Reshaping a minibinder for a Sphingomonas RNase H type-1 domain-containing protein

The starting design is a 64-residue minibinder that lays two helices against its target, an RNase H type-1 domain-containing protein from Sphingomonas.

Starting design: MTEAEEEVREELDALRFLAEIGREAFERLMRASGGNPSEEEVRRFPSFARQIAIAAIAALRRLQ

Target: MKVFFDGGCRPAGMEWAVVIAGRAQFGDDLGPGTSMAAEWLALLAAIRLADAQGIDDPLFLGDAAAVIQQATGKVRCPSACRPYFEALPRPGSSLRIRYLRRTQNLAGIALDARRL

In silico complex, binder last:
């Protein structure tokens, strides 16, 4: 089952969206941060929501290529993002986390809709 | 459920999501503007509608 995630950082703070089976869930009021931190929080939220919903063999999809490479162990995680990497409930290399274009990321569309 | 049937369900869920979020966004715009959106508000909505259309076309192609 596809699990879409997207994070962003607005002047009001970090936020995320996760879309599963055509339904969006959101996190906001996350305090100040960066776009990369927000994308990490979105990935962590997606994993926890998929686990809480009992999704068997989830496919995590996002347009944050750097976060995906860090989480799967393909590149070194920056020290600022290490706490997020350490918060992964299991090794990121064991997770199916794939890049998709922003135009296909339903979670990005969900976040954009909230800003209208 | 087969892999093919699961794929169809996921694309239908995506299309339903896109239709609903587009409708809700439009209704929110009209409600907030009292049916008379500003030039800035009007400008932003076509860009969002295009984003939805691109995603919907991709979903339809995967159903072909």
């Amino acid at each position: 089952m596809k699990v879409f995630f997207d994070g962003g950082c607005r002047p009001a703070g970090m936020e995320w969206a996760v879309v599963i089976a055509g339904r969006a869930q959101f996190g906001d009021d996350l305090g100040p941060g960066t776009s990369m931190a927000a994308e990490w929080l979105a990935l962590l939220a997606a994993i926890r929501l998929a686990d809480a919903q009992g999704i068997d063999d989830p496919l995590f999809l996002g347009d944050a290529a750097a976060v995906i490479q860090q989480a799967t162990g393909k590149v070194r995680c920056p020290s600022a993002c290490r706490p997020y990497f350490e918060a992964l409930p299991r090794p990121g290399s064991s997770l199916r986390i794939r890049y998709l274009r922003r135009t296909q990321n339903l979670a990005g569309i969900a976040l954009d809709a909230r800003r209208l | 459920m087969t892999e093919a049937e699961e794929e169809v369900r996921e694309e239908l869920d995506a299309l339903r999501f896109l239709a609903e979020i587009g409708r809700e966004a439009f209704e929110r715009l009209m409600r907030a503007s009292g049916g008379n959106p500003s030039e800035e508000e009007v400008r932003r909505f076509p860009s969002f509608a295009r984003q939805i259309a691109i995603a919907a076309i991709a979903a339809l192609r995967r159903l072909q």

From the binder's first helix, Phe17, Leu18 and Ile21 cover a nonpolar helical face made of target Leu106, Ile109, Ala110 and Ala113. Binder Phe48 and Gln51 meet the same target helix from the second helix, while binder Glu11 forms a salt bridge with target Lys2. All structures and binding effects here are computed; none is measured.

1. Binder Leu18 rests against target Leu106 and Ile109. What follows from changing Leu18 to Ile? Prediction: the modelled interface deteriorates sharply, and the starting design remains the parent, the base for further changes. No reliable bound arrangement emerges. Isoleucine is as large as leucine but branches nearer the backbone, so shape probably matters here.

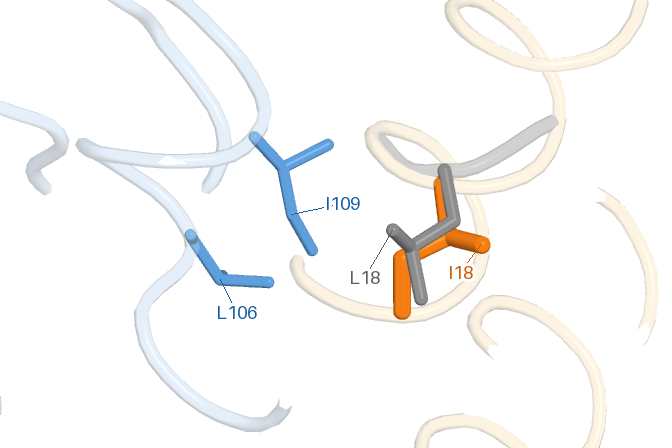
Leu18 to Ile, with the old side chain in gray, the new one in orange, and target Leu106 and Ile109 in blue. Dashes in these pictures mark polar contacts in a single prediction; a bond that most other predictions lack is treated as absent in the text.

2. Binder Arg28 hydrogen bonds to the backbone of target Ala113, while binder Gln51 touches target Ile109 and hydrogen bonds to Asp112. How do Arg28 to Met and Gln51 to Leu fare? Prediction: the pair is expected to be very harmful, and the binder cannot be placed with confidence. Neither new side chain can make those hydrogen bonds, though either loss could be the costly one.

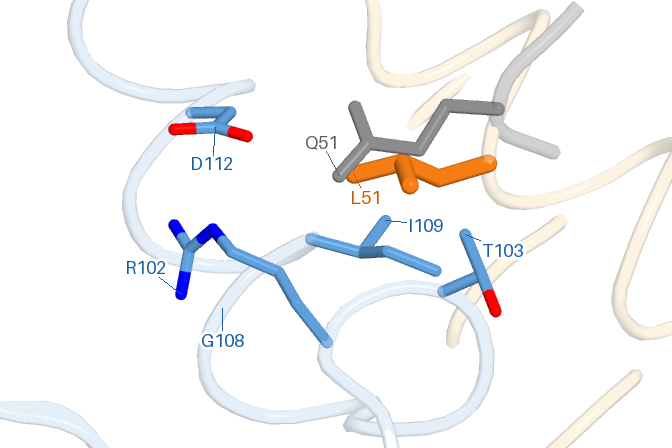
Gln51 to Leu, overlaid on the parent's pose near target Ile109 and Asp112.

3. Binder Glu10 lies against target Lys2 and hydrogen bonds to its backbone; binder Ile21 covers target Ile109, Ala110 and Ala113. What about Glu10 to Lys with Ile21 to Met? Prediction: computed affinity is far lower, with no dependable docking. Charge repulsion from target Lys2 and a poorer fit of the flexible methionine are both plausible causes.

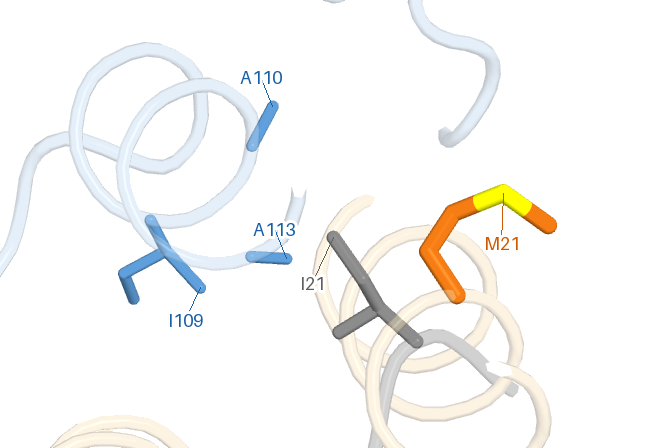
Ile21 to Met, overlaid on the parent's pose beside target Ile109, Ala110 and Ala113.

4. Binder Asp13 meets target loop residue Ala21, and binder Phe48 spans target Ile109, Asp112, Ala113 and Leu116. What do Asp13 to Glu and Phe48 to Thr do? Prediction: they are expected to impair binding severely, leaving the binder's position uncertain. Threonine probably cannot replace the ring's broad surface, although the longer acid may contribute.

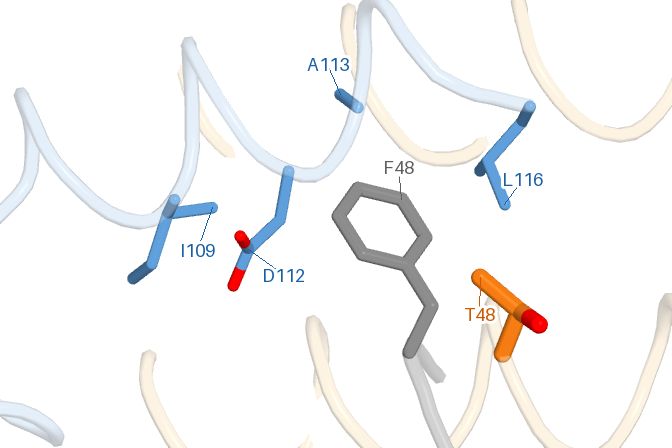
Phe48 to Thr among target Ile109, Asp112, Ala113 and Leu116.

5. Binder Gln51 sits on target Ile109 and hydrogen bonds to Asp112. What is the effect of Gln51 to Tyr alone? Prediction: the modelled interface deteriorates greatly, and no convincing complex forms. The rigid ring may be too bulky for this site and unable to reproduce the amide's hydrogen bond.

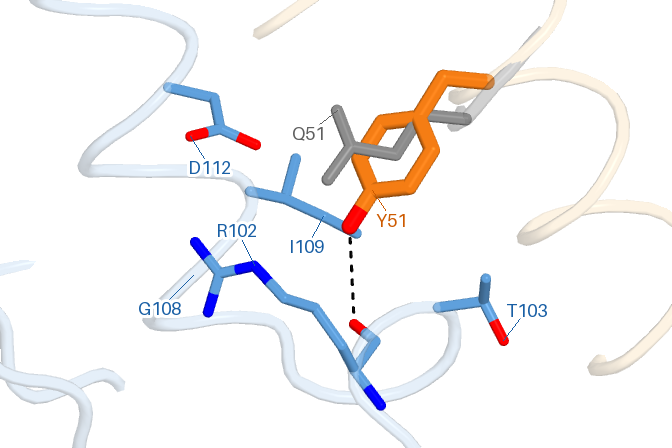
Gln51 to Tyr near target Thr103, Ile109 and Asp112.

6. Binder Phe45, in the second helix, only grazes target Leu116. How does Phe45 to Leu compare with the parent? Prediction: expected affinity is much lower, and the bound geometry is unresolved. So light a contact does not explain this; the ring may support the binder's own fold.

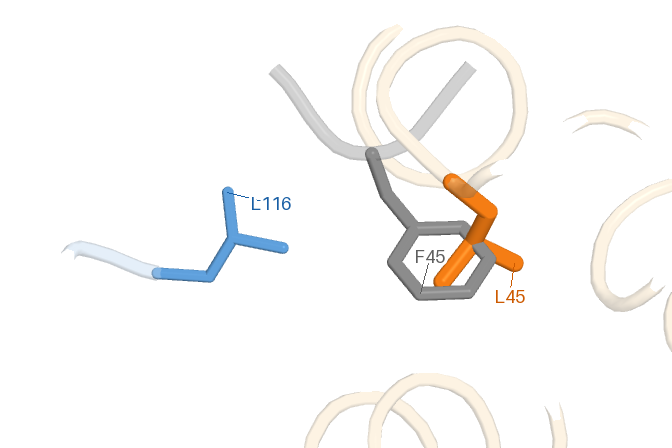
Phe45 to Leu beside target Leu116.

7. Binder Ala14 brushes target Leu106, while binder Phe48 covers target Ile109, Asp112, Ala113 and Leu116. What comes of Ala14 to Ile with Phe48 to Tyr? Prediction: the changes are expected to diminish binding greatly, and there is no trustworthy placement to inspect. The larger isoleucine might crowd the interface, or the added hydroxyl might be buried without a partner.

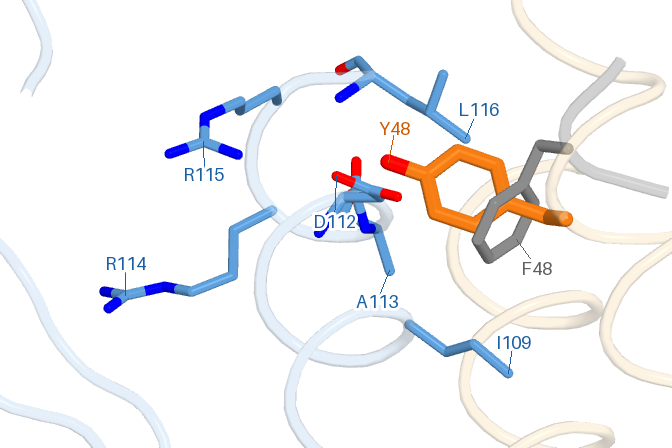
Phe48 to Tyr, overlaid on the parent's pose near target Ile109, Asp112, Ala113 and Leu116.

8. Binder Leu18 contacts target Leu106 and Ile109, and binder Ile52 just reaches the latter. How do Leu18 to Met and Ile52 to Lys perform? Prediction: together they are modelled as very harmful, with no clear binding mode. Methionine may fit less snugly, and lysine may bring a charge into nonpolar surroundings.

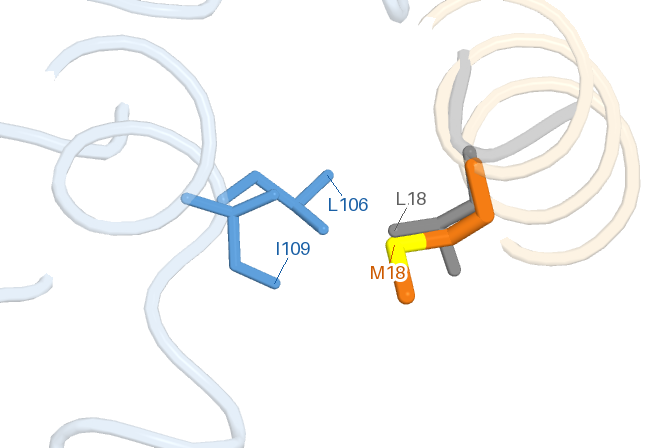
Leu18 to Met beside target Leu106 and Ile109.

9. The binder's Gly22, in the first helix, has no lasting contact with the target. What happens with Gly22 to Leu? Prediction: the modelled interface improves, and this design becomes the parent. Leucine makes no lasting target contact either, so the benefit is presumably indirect. It favors a helix more than glycine does and may steady the binder.

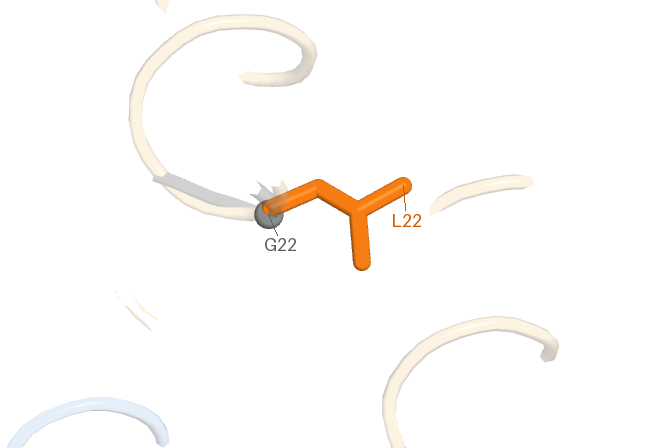
Binder Gly22 to Leu, with no target residue near enough to draw.

10. Binder Ala25 skims target Leu116, which binder Phe48 contacts along with target Ile109, Asp112 and Ala113. What results from Ala25 to Ser and Phe48 to Thr? Prediction: computed affinity is lower. Ser25 lightly touches target Ala113 and Leu116, while Thr48 retains only Leu116. Binder Phe17 gains target Ala24, but binder Ile21 and Gln51 lose target Ala113 and Ile109, respectively. The missing ring is the likelier cause, though it is not tested alone.

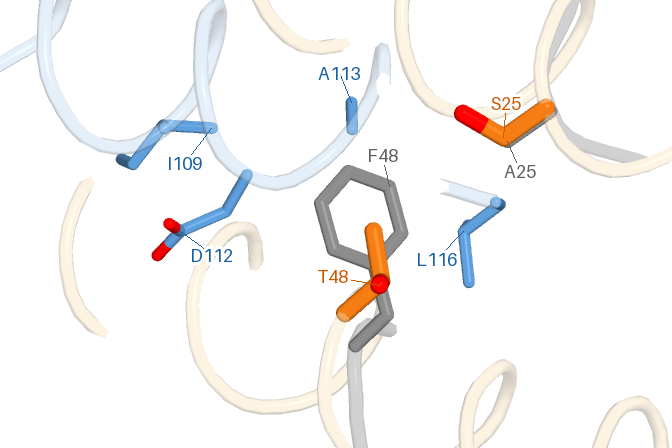
Phe48 to Thr and Ala25 to Ser, with target Ile109, Asp112, Ala113 and Leu116.

11. In the parent, binder Glu10 touches target Met1 and Lys2 and hydrogen bonds to the Lys2 backbone; binder Ile52 grazes target Ile109. What about Glu10 to Asp with Ile52 to Val? Prediction: the pair is expected to boost binding, and both changes are kept. Asp10 retains only its packing against target Lys2, Val52 still grazes target Ile109, and binder Arg44 now meets target Leu116. These contacts do not clearly explain the gain or assign it to either change.

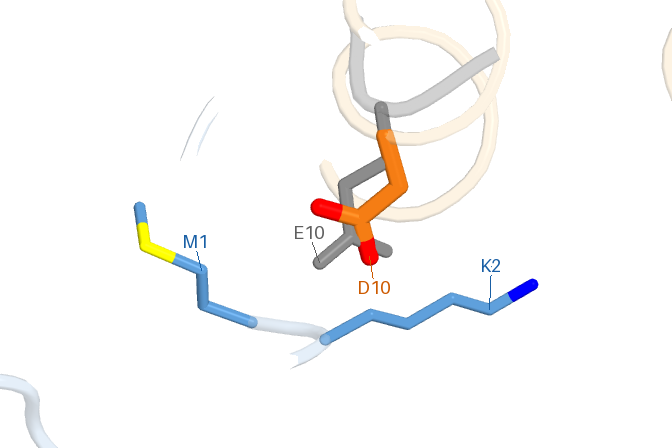
Glu10 to Asp beside target Met1 and Lys2.

12. Binder Ala58, in the second helix, lies against target Gln104. What does Ala58 to Tyr do? Prediction: the change is modelled as harmless but offers no advantage, so the parent stays. Tyrosine touches the same residue, suggesting that there is room for a ring but little for it to gain.

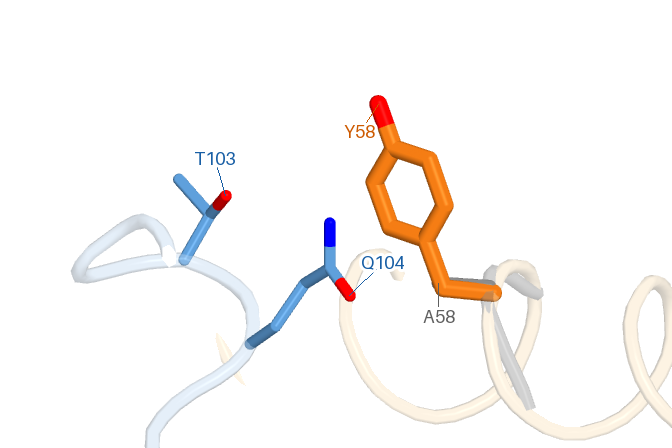
Ala58 to Tyr near target Thr103 and Gln104.

13. Binder Leu18 contacts target Leu106 and Ile109, and binder Ala58 contacts target Gln104. What if Leu18 to Ile accompanies Ala58 to Tyr? Prediction: expected affinity is far lower. Tyr58 keeps its contact, but Ile18 loses target Ile109. Binder Arg44 also leaves target Leu116, and binder Arg62 loses its hydrogen bond to target Gln104. Since the tyrosine alone is neutral, isoleucine is probably responsible.

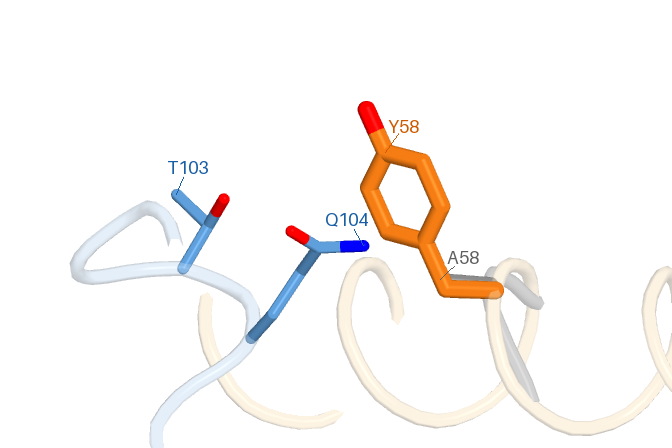
Ala58 to Tyr in the paired design, with target Thr103 and Gln104.

14. Binder Phe17 bridges target Val19 and Gly22, in a strand and loop, and target Leu106 and Ala110, in the helix. How does Phe17 to Ala fare? Prediction: the modelled interface deteriorates severely. Alanine reaches only target Gly22, while binder Ile21 and Ala58 lose target Ala113 and Gln104, respectively. Removing the ring likely leaves a nonpolar hollow unfilled.

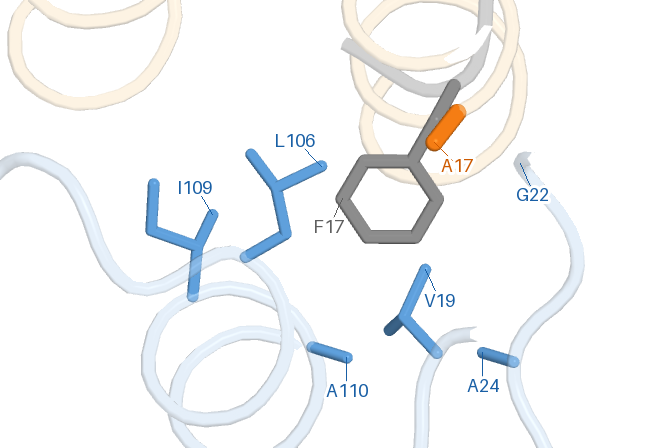
Phe17 to Ala among target Val19, Gly22, Leu106 and Ala110.

15. Binder Asp13 touches target Ala21, and binder Leu18 sits on target Leu106 and Ile109. What follows from Asp13 to Ala with Leu18 to Ile? Prediction: the pair is expected to impair binding greatly. Ala13 keeps its contact, but Ile18 has no stable target partner. Binder Glu6, Asp10 and Arg44 lose contacts with target Met1, Lys2 and Leu116, respectively. Designs 1 and 13 suggest that isoleucine is enough to explain this, leaving alanine's effect unknown.

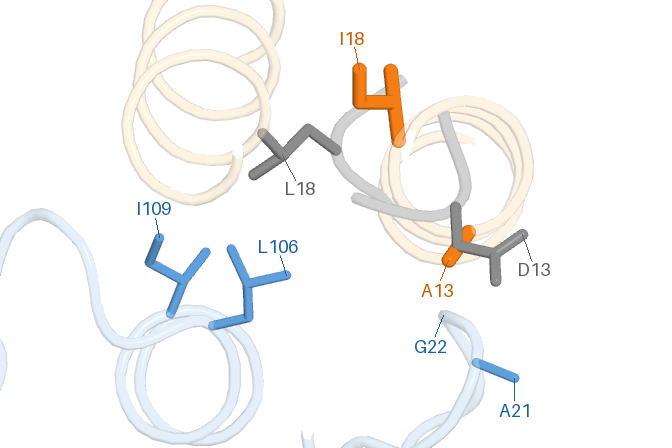
Asp13 to Ala and Leu18 to Ile, with target Ala21, Gly22, Leu106 and Ile109.

16. In the first helix, binder Ala25 skims target Leu116 and binder Leu29 has no persistent target contact. What do Ala25 to Ser and Leu29 to Ile bring? Prediction: the pair is expected to be helpful, and this design becomes the parent. Both new side chains brush target Leu116, Ser25 also brushes target Ala113, and binder Ala58 eases off target Gln104. A subtly better fit at the target's C-terminus is possible, but such faint contacts settle neither the cause nor the credit.

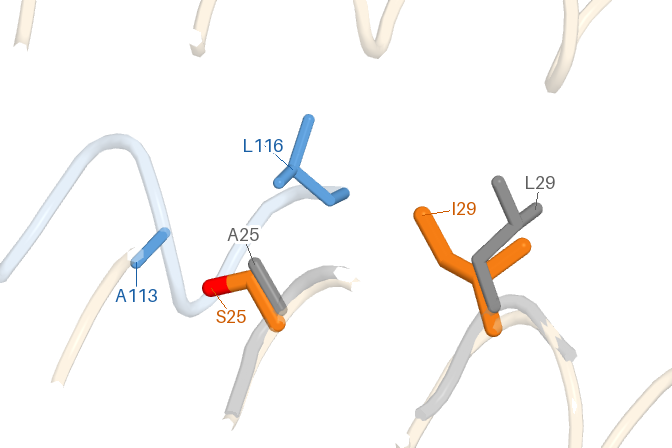
Ala25 to Ser and Leu29 to Ile near target Ala113 and Leu116.

17. Binder Asp13 rests on target Ala21, and binder Ala58 now only grazes target Gln104. How do Asp13 to Val and Ala58 to Gln compare? Prediction: computed affinity is lower. Val13 keeps its contact, Gln58 meets target Gln104 and hydrogen bonds to Thr103, and binder Ile54 also reaches that threonine. However, binder Glu6 and Arg16 lose hydrogen bonds to the backbone of target Met1 and Ala21, and binder Asp10 leaves target Lys2. These first-helix losses may outweigh the gains.

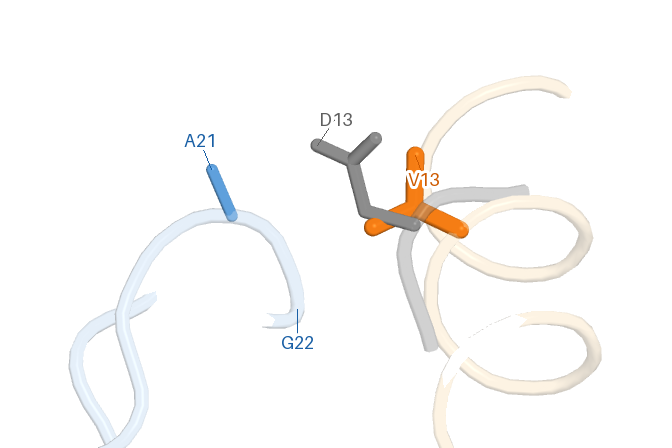
Asp13 to Val beside target Ala21 and Gly22.

18. Binder Ala55, in the second helix, lightly touches target Thr103, Gln104 and Ile109. What is the effect of Ala55 to Tyr? Prediction: it is expected to diminish binding sharply. Tyrosine presses against target Gln104, Leu106 and Ile109, and binder Phe17 gains target Ala24, but binder Glu6, Asp10 and Arg16 lose the same contacts as in design 17. The ring may act as a wedge that shifts the binder.

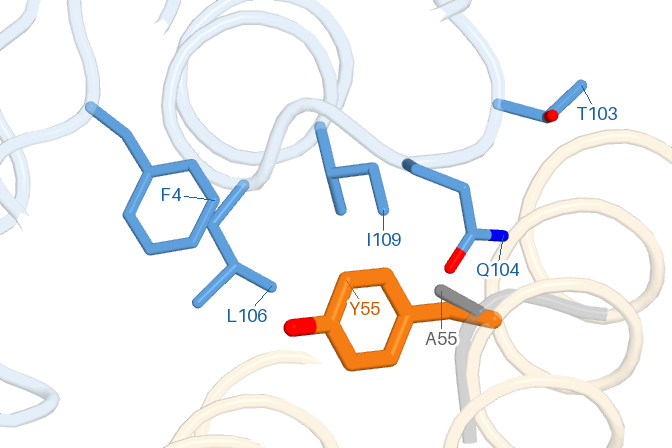
Ala55 to Tyr among target Thr103, Gln104, Leu106 and Ile109.

19. Binder Phe17 now contacts target Val19, Gly22, Leu106, Ile109 and Ala110. What happens with Phe17 to Leu? Prediction: the modelled interface deteriorates. Leucine holds target Val19 and Gly22 but loses the helix. Binder Ala14 gains target Leu106, while the contacts of binder Glu6, Asp10 and Arg16 again lapse. Leucine, like alanine, seems too small to span this site.

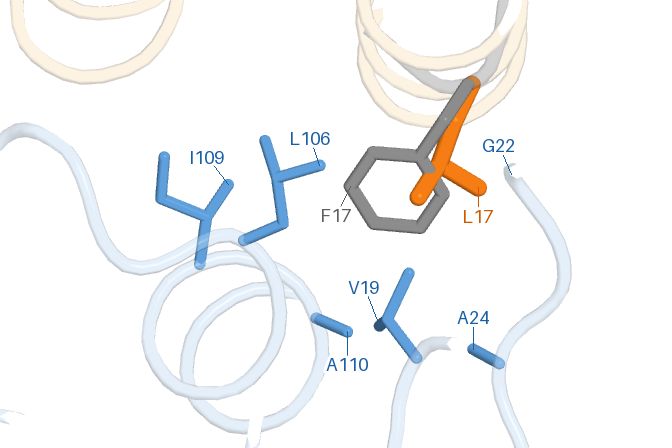
Phe17 to Leu among target Val19, Gly22, Leu106, Ile109 and Ala110.

The best design overall is design 16, with a predicted affinity far higher than that of the start and a confidently modelled interface. It carries Glu10 to Asp, Gly22 to Leu, Ala25 to Ser, Leu29 to Ile and Ile52 to Val.

Final design: MTEAEEEVRDELDALRFLAEILRESFERIMRASGGNPSEEEVRRFPSFARQVAIAAIAALRRLQ

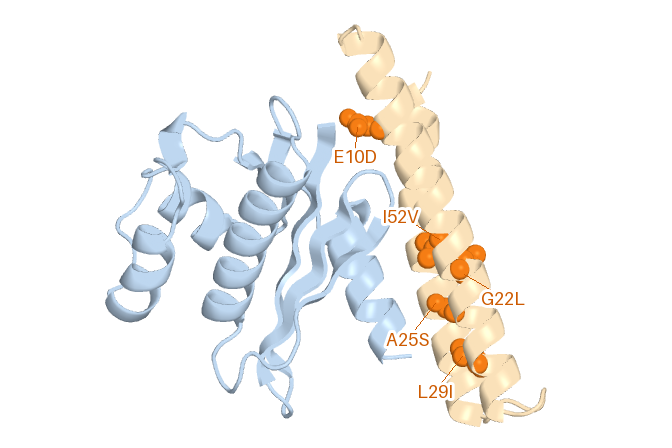
The final complex, with the target in pale blue, the binder in pale orange and side chains that differ from the start as orange spheres.

For this target, the predictions favor a closely fitted nonpolar cover over its Leu106, Ile109, Ala110 and Ala113. On the binder, that means an aromatic ring at position 17 to bridge to the target's strand and loop, and leucine's particular shape at 18. Binder Ile21 and Phe48 complete the cover and appear worth keeping, although each is changed only alongside another residue.

Around this core, the predictions favor binder Gln51 as a hydrogen-bond partner for target Asp112. The best model also pairs binder Glu11 with target Lys2 and binder Arg62 with target Gln104, while binder Glu6, Arg16, Arg28 and Arg44 hydrogen bond to the target's backbone. The predicted gains lie outside the binder's central contacts: helix-friendly Leu22, the shorter Asp10 and Val52 together, and Ser25 with Ile29. The predictions argue against shrinking Phe17, putting isoleucine at 18, replacing Phe45 with leucine, or introducing a bulky tyrosine at 51 or 55.